# Reshaping a nanobody against a bacterial HD domain protein

The surface this nanobody came to cover lies on a bacterial HD domain-containing protein, where a helix runs out into a loop with other helical segments nearby. It mixes leucines, tyrosines and a methionine with polar and charged side chains.

Target sequence: MERVQRILNHPQFKKYMELNSQAEKDREFCRHDIQHSLDVARVAYIIALENKYDLDKEIIYITALLHDIAKWKQYSQKVDHAAEGSVLASEILVDLNLNKGDTEMILDAIAKHRKKEGHSTSLSKVLYAGDKSCRQCVSCTMIEECNWFINGSTPVLNY

Starting nanobody: QVQLQESGGGLVQAGGSLRLSCAASGGTISLYAMGWFRQAPGKEREFVAASSRSGRSTYYADSVRGRFTISRDNAKNTVYLEMNSLKPEDTAVYYCAATRESGTRLDEPENYDFWGQGTQVTVSS

Modelled complex:
């Protein structure tokens, strides 16, 4: 996955991920770091394989790596990091020599990754599902304070 | 519009091998996800194998996994189904199919827009 390696070395990607890290340094809940993005990528790819979707591994990994790059803006500027993430991702994607269709599919998936509904492509569906299913909730120390489990439900390992 | 023609079917003894070919014309297979389906008498058309548009992901029905291999030759504009360790249960008409619709599930026949005429495979016990 050559384009994935280009993202990991991209100066703007490194900058945005460092900004995320600084904005979340005291966060007690799940963080939006590189490990989270890689977990999303792996789970999204597993879901794509299970559903036999026409999706490339590289496209899924590109999308997952870029999906949270604007999280720092959400903390500082009260903007939706999904919409802003799509804008920032477009700056990085121009350096990857992707065709227009793949670029548009990636940006759409990033823009929609916080929405439960309205996913028109399989990439958008697997990114959303991967993001929701990749967390290490079975070992999390914040379960009793977590909005996902506030009704007394227990975490289930699905991926 | 892409047109698909299967070939390579025939009669083979159980345990034998056969290679099906799906030649495309009027379109370039690199723009399509490609699938193989089969239909036995009195049964519904069922999924056999699929190749993603790029060819990097391949999928198989559980009943054929490890025995069948889907592959592409973009230079010949042809998709293949290599069938090994054939069983009488593999007897069916085999169809090649193509779809251009991005992001669709490849194991559902309703998601394919273009179909070949089919080639008969008969596996004798």
């Amino acid at each position: 996955m050559e384009r994935v390696q280009r993202i990991l070395n991209h100066p703007q990607f490194k900058k945005y991920m460092e900004l995320n890290s600084q904005a979340e340094k005291d966060r007690e809940f799940c963080r939006h770091d590189i490990q989270h993005s890689l977990d999303v990528a792996r789970v999204a790819y597993i879901i794509a394989l299970e559903n036999k979707y026409d999706l490339d591994k590289e496209i899924i990994y590109i999308t997952a790596l870029l999906h949270d790059i604007a999280k720092w803006k959400q903390y500082s500027q009260k903007v939706d990091h999904a919409a802003e993430g799509s804008v920032l991702a477009s700056e990085i994607l121009v350096d990857l020599n992707l065709n227009k269709g793949d670029t548009e599919m990636i940006l759409d998936a990033i823009a929609k990754h916080r929405k439960k509904e309205g996913h028109s492509t399989s990439l958008s569906k697997v990114l959303y599902a991967g993001d929701k299913s990749c967390r290490q909730c079975v070992s999390c120390t914040m379960i009793e304070e977590c909005n996902w489990f506030i009704n007394g439900s227990t975490p289930v390992l699905n991926y | 519009q892409v047109q698909l023609q299967e070939s390579g079917g025939g009669l083979v003894q159980a345990g034998g091998s056969l290679r099906l070919s799906c030649a495309a014309s009027g379109g370039t297979i690199s723009l399509y996800a490609m699938g193989w389906f089969r239909q036995a008498p009195g049964k519904e058309r069922e999924f056999v194998a699929a190749s993603s548009r790029s060819g990097r992901s391949t999928y198989y029905a559980d009943s054929v996994r490890g025995r069948f291999t889907i592959s592409r030759d973009n230079a010949k504009n042809t998709v293949y189904l290599e069938m090994n360790s054939l069983k009488p249960e593999d007897t069916a008409v085999y169809y090649c199919a193509a779809t251009r619709e991005s992001g669709t599930r490849l194991d559902e026949p309703e998601n394919y827009d273009f179909w070949g005429q089919g080639t008969q495979v008969t596996v004798s016990s």

All structures and binding effects here were computed rather than measured, and only experiments could confirm them. Residues are numbered sequentially along each chain, not by an antibody scheme. Every change was made in the nanobody, and each design was compared with the template, the best design up to that point. The starting template had no reliable binding pose.

## The CDR3 loop

R105N decreased predicted affinity. It replaced a long, positive CDR3 side chain with a short, neutral amide. Neither version settled convincingly on the target, so no contact could explain the loss.

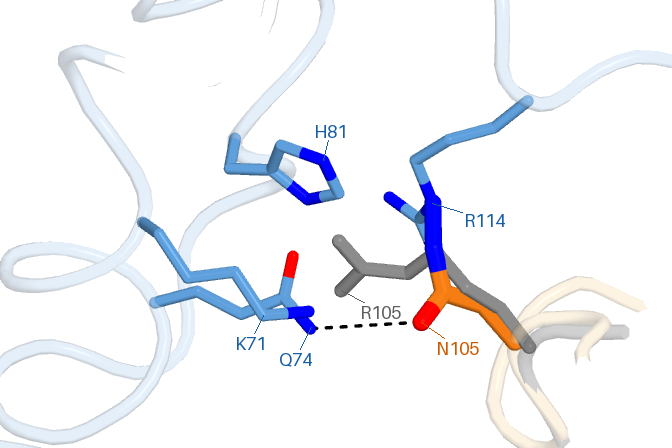
R105N near target K71, Q74, H81 and R114, with the old binder laid onto the new pose, the old side chain gray, the new one orange and target residues blue. These views use one predicted model apiece and draw its polar contacts as dashes; the discussion ignores those that don't recur across predictions.

Next door, T104Y was computed to be unfavorable. The large aromatic ring left the pose as uncertain as it had been with threonine.

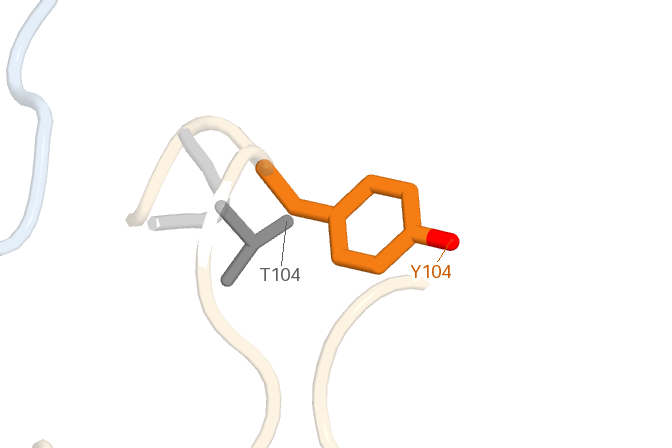
T104Y, with no target residue close enough to draw.

R105T was expected to give a weaker binder. A small, branched side chain served no better than the amide as a substitute for arginine, and again there was no dependable interface to inspect.

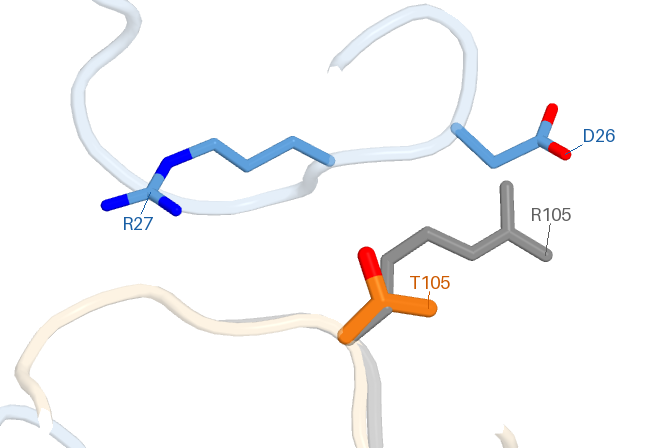
R105T near target D26 and R27, with the old binder laid onto the new pose.

The combination Y59W/G103D/R105I was predicted to be harmful. It enlarged a CDR2 ring while putting an acid and a hydrophobic side chain into CDR3. With the pose still unresolved, no single change could be blamed.

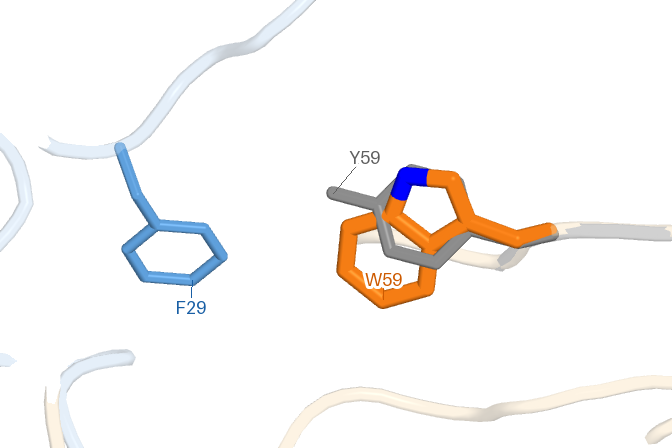
Y59W near target F29, with the old binder laid onto the new pose.

With R105Q, predicted affinity decreased. Glutamine keeps some of arginine's reach but lacks its charge, and it yielded no trustworthy pose. The starting sequence remained the template.

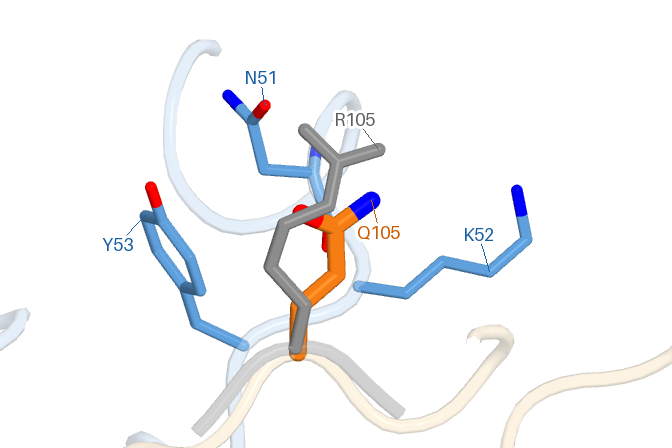
R105Q beside target N51, K52 and Y53.

## CDR2, CDR3 and the target's K52–D56 loop

S57T was computed to be favorable and became the template. A defined pose now emerged, with this CDR2 threonine just brushing target L49 and L55. Its extra methyl group may suit those leucines, although such light contact hardly explains the whole effect.

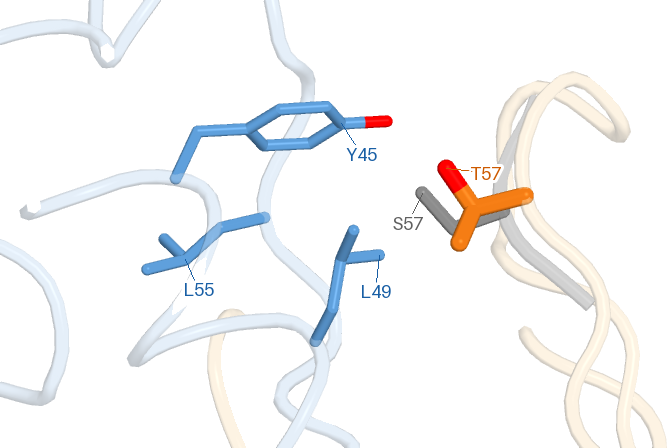
S57T beside target Y45, L49 and L55.

R105P sharply decreased predicted affinity. The template's arginine had hydrogen-bonded to target N51 and rested against N51 and Y53, whereas the proline design had no reliable pose. Proline cannot donate a hydrogen bond and restricts the backbone, either of which could have mattered.

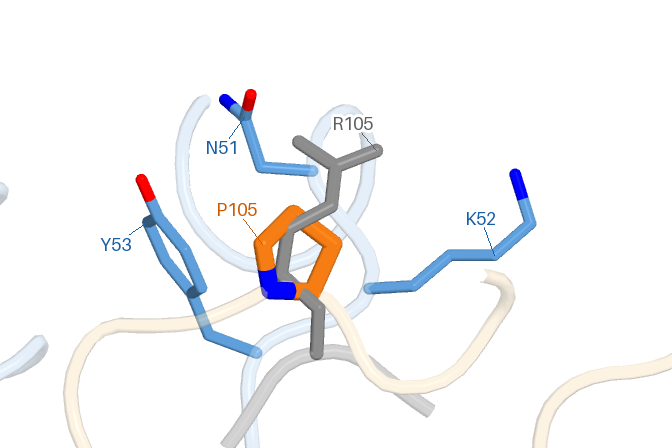
R105P beside target N51, K52 and Y53.

A33P/R53K/L106M was expected to be a much weaker binder. All three original residues had touched target D54. Nanobody A33 and L106 lay against it, and R53 held it through a salt bridge and a backbone hydrogen bond. L106 also paired its backbone with that of target K52. Although lysine preserved the positive charge, the pose became uncertain, and the three effects could not be separated.

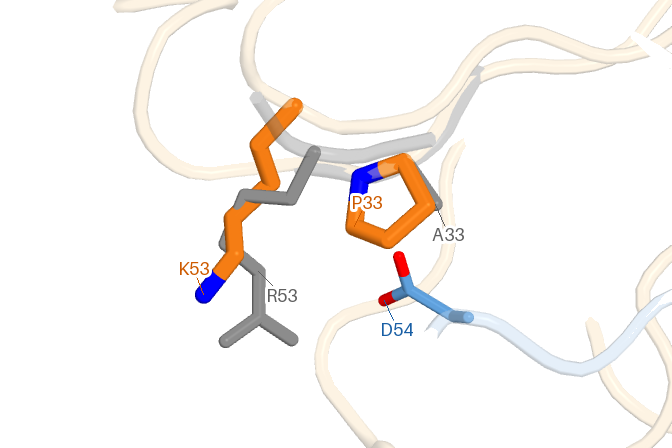
R53K and A33P near target D54, with the variant laid onto the earlier pose.

Y59W alone was predicted to be harmless, but brought no gain and was not kept. The tyrosine had lain against target L49, K52 and Y53 and hydrogen-bonded to the Y53 backbone. Tryptophan still covered K52 and Y53 but bonded to the L49 backbone instead, while nanobody S54 lost its hydrogen bond to target D56. Either ring appeared able to serve here.

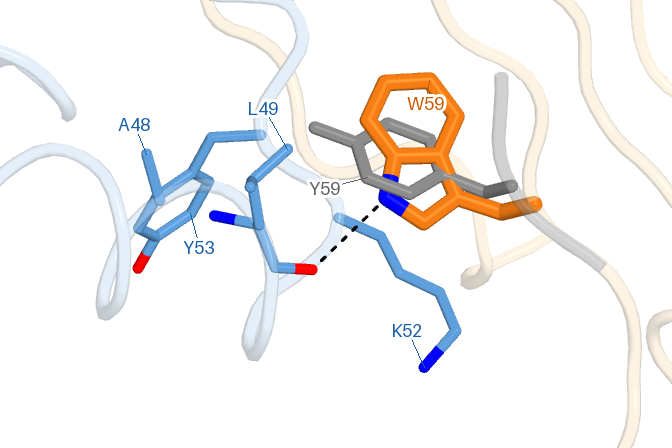
Y59W beside target A48, L49, K52 and Y53.

S52R was computed to be unfavorable. This CDR2 serine had only grazed target D54. An arginine near an aspartate might promise a salt bridge, yet no convincing pose remained, perhaps because the space was too tight for so long a side chain.

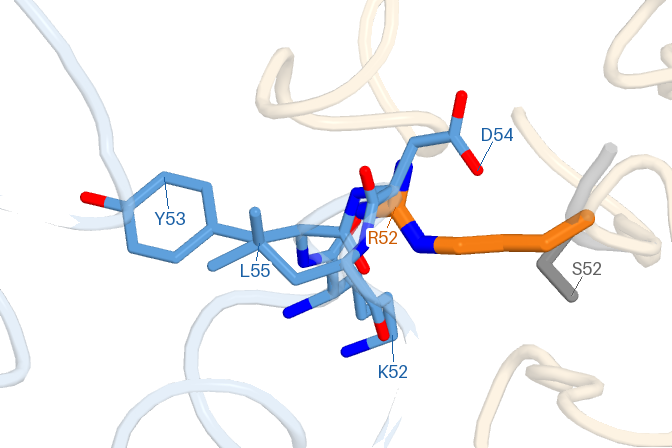
S52R near target K52, Y53, D54 and L55, with the variant laid onto the earlier pose.

S52T increased predicted affinity and joined S57T in the template. Threonine packed against target D54 where serine had scarcely reached it. Together with the arginine result, this suggested a small gap with room for about one more methyl group.

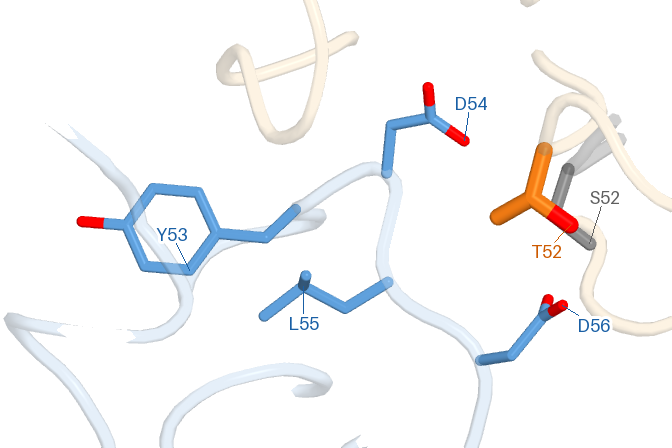
S52T beside target Y53, D54, L55 and D56.

Y59R was predicted to be very harmful. It removed the ring that covered target L49, K52 and Y53, along with the hydroxyl that bonded to the Y53 backbone, and the pose was no longer dependable. A flexible cation probably made a poor replacement for a flat ring, especially beside the target's positive K52.

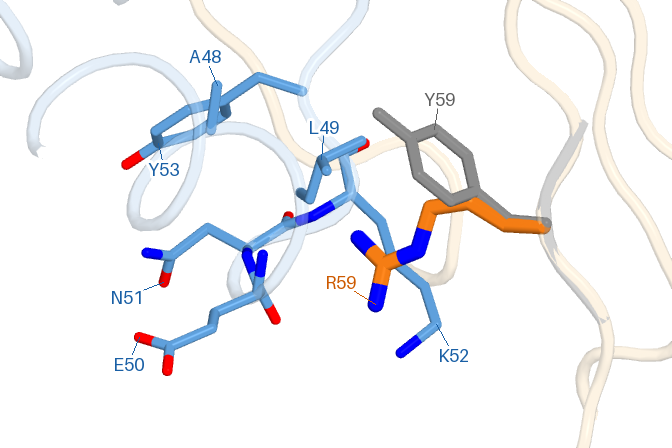
Y59R near target A48 through Y53, with the variant laid onto the earlier pose.

## Backbone pairing and the edges of the site

T104A was expected to give a stronger binder and was carried forward. Both residues made the same backbone-to-backbone hydrogen bond with target D54, and nanobody R105 stopped packing against target N51, so the contacts did not explain the gain. Since tyrosine had been unfavorable here, a small side chain may simply let CDR3 settle more easily.

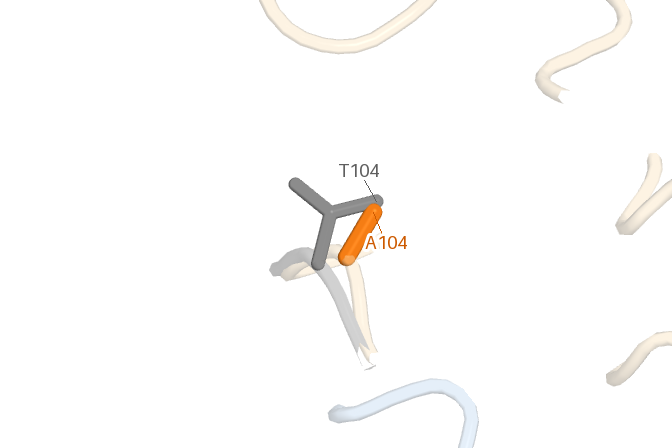
T104A, with no target residue near enough to be shown.

Predicted affinity decreased steeply with Y59Q/L106S/D107G. In the template, Y59 covered target L49, K52 and Y53, L106 paired with the K52 backbone and leaned on D54, and D107 lay against K52. All three side chains shrank and no reliable pose survived. The target's K52 lost several partners at once, so the cost of each was unknown.

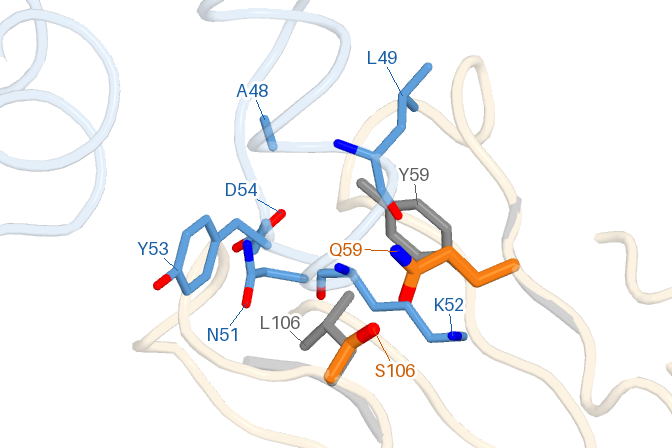
Y59Q and L106S near target A48, L49 and N51 through D54, with the variant laid onto the earlier pose.

Y59W/S102R/N111S was computed to be favorable and became the template. Nanobody S102 had made only glancing contact with target D54 and M105. R102 instead formed a salt bridge with target D102, hydrogen-bonded to N99 and packed along G101, D102 and M105. W59 rested on target L49 and K52, with its hydrogen bond going to the L49 backbone rather than that of Y53. Nanobody D107 gained a salt bridge with target K52, while position 111 had no steady contact before or after. The arginine was a plausible source of the gain, since Y59W had been neutral in an earlier template, but it was never tested alone.

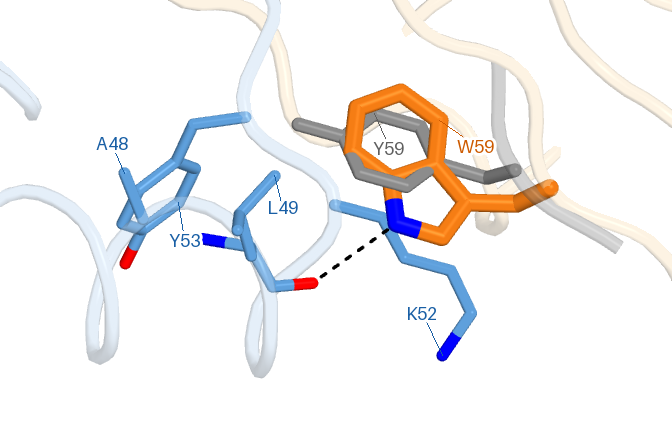
Y59W beside target A48, L49, K52 and Y53.

R53H/G103A/R105L was expected to be a far weaker binder. Nanobody R53 had supplied a salt bridge to target D54, G103 had hydrogen-bonded through its backbone to D54 and S122, and R105 had lain against Y53. The variant had no credible pose. Losing two positive charges or restricting a flexible glycine could each have contributed.

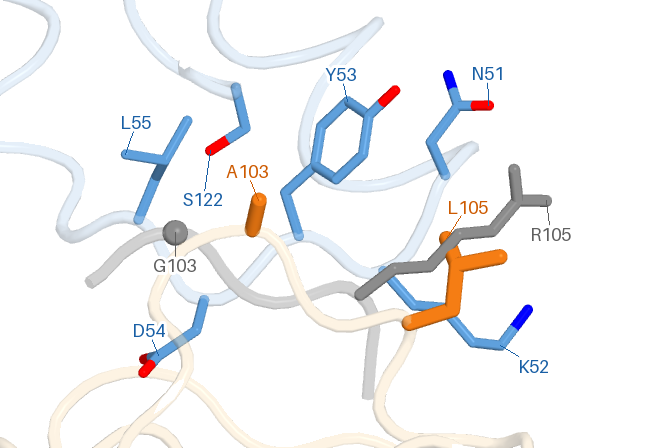
R105L and G103A beside target N51 through L55 and S122.

R105P, made on this newer template, was predicted to be strongly harmful. Proline packed against target Y53 just as arginine had, so the contacts did not account for the drop. Every replacement tried here had fared worse, alone or in combination, which suggested that arginine's charge or length mattered beyond its direct packing.

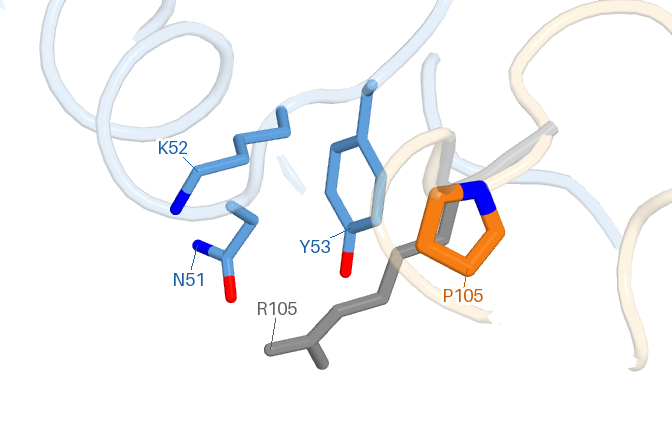
R105P next to target N51, K52 and Y53.

## The whole interface

The best design carried S52T, S57T, Y59W, S102R, T104A and N111S. It was expected to be a much stronger binder than the starting nanobody, although its modelled interface was only moderately confident.

Final nanobody: QVQLQESGGGLVQAGGSLRLSCAASGGTISLYAMGWFRQAPGKEREFVAASTRSGRTTWYADSVRGRFTISRDNAKNTVYLEMNSLKPEDTAVYYCAATRERGARLDEPESYDFWGQGTQVTVSS

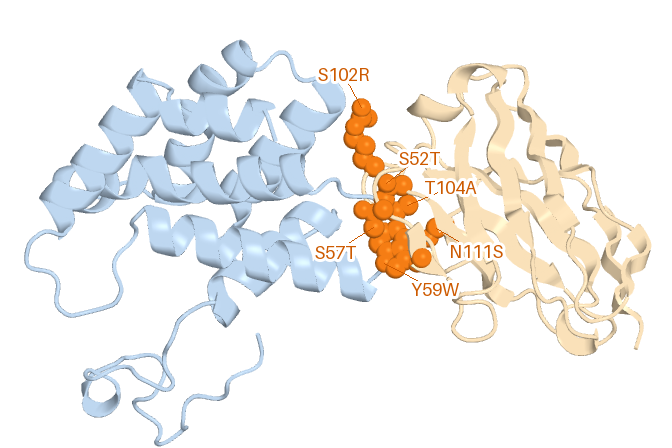
The final complex, with the target pale blue, the nanobody pale orange and the side chains that differ from the start as orange spheres.

The predictions favored a binder built around the target's K52–D56 loop. Target D54 was the hub, with a salt bridge from nanobody R53, packing from A33 and L106, and backbone hydrogen bonds from G103 and A104. Target K52 paired with the L106 backbone, lay against framework F47 and formed a salt bridge with D107. Nanobody S54 hydrogen-bonded to target D56.

Around that core, the favored nanobody side chains were an aromatic ring at 59 over target L49 and K52, arginine at 105 against target Y53, and small residues elsewhere: threonine at 52 and 57 and alanine at 104. Arginine at 102 complemented the acidic target D102, though its support came only from a combined design.

The predictions argued against bulky side chains at nanobody positions 52 and 104, losing the ring at 59, and replacing R105, particularly with proline. Combined changes among the residues holding target K52 and D54 also fared badly when they involved R53 or L106, so those two were best left alone.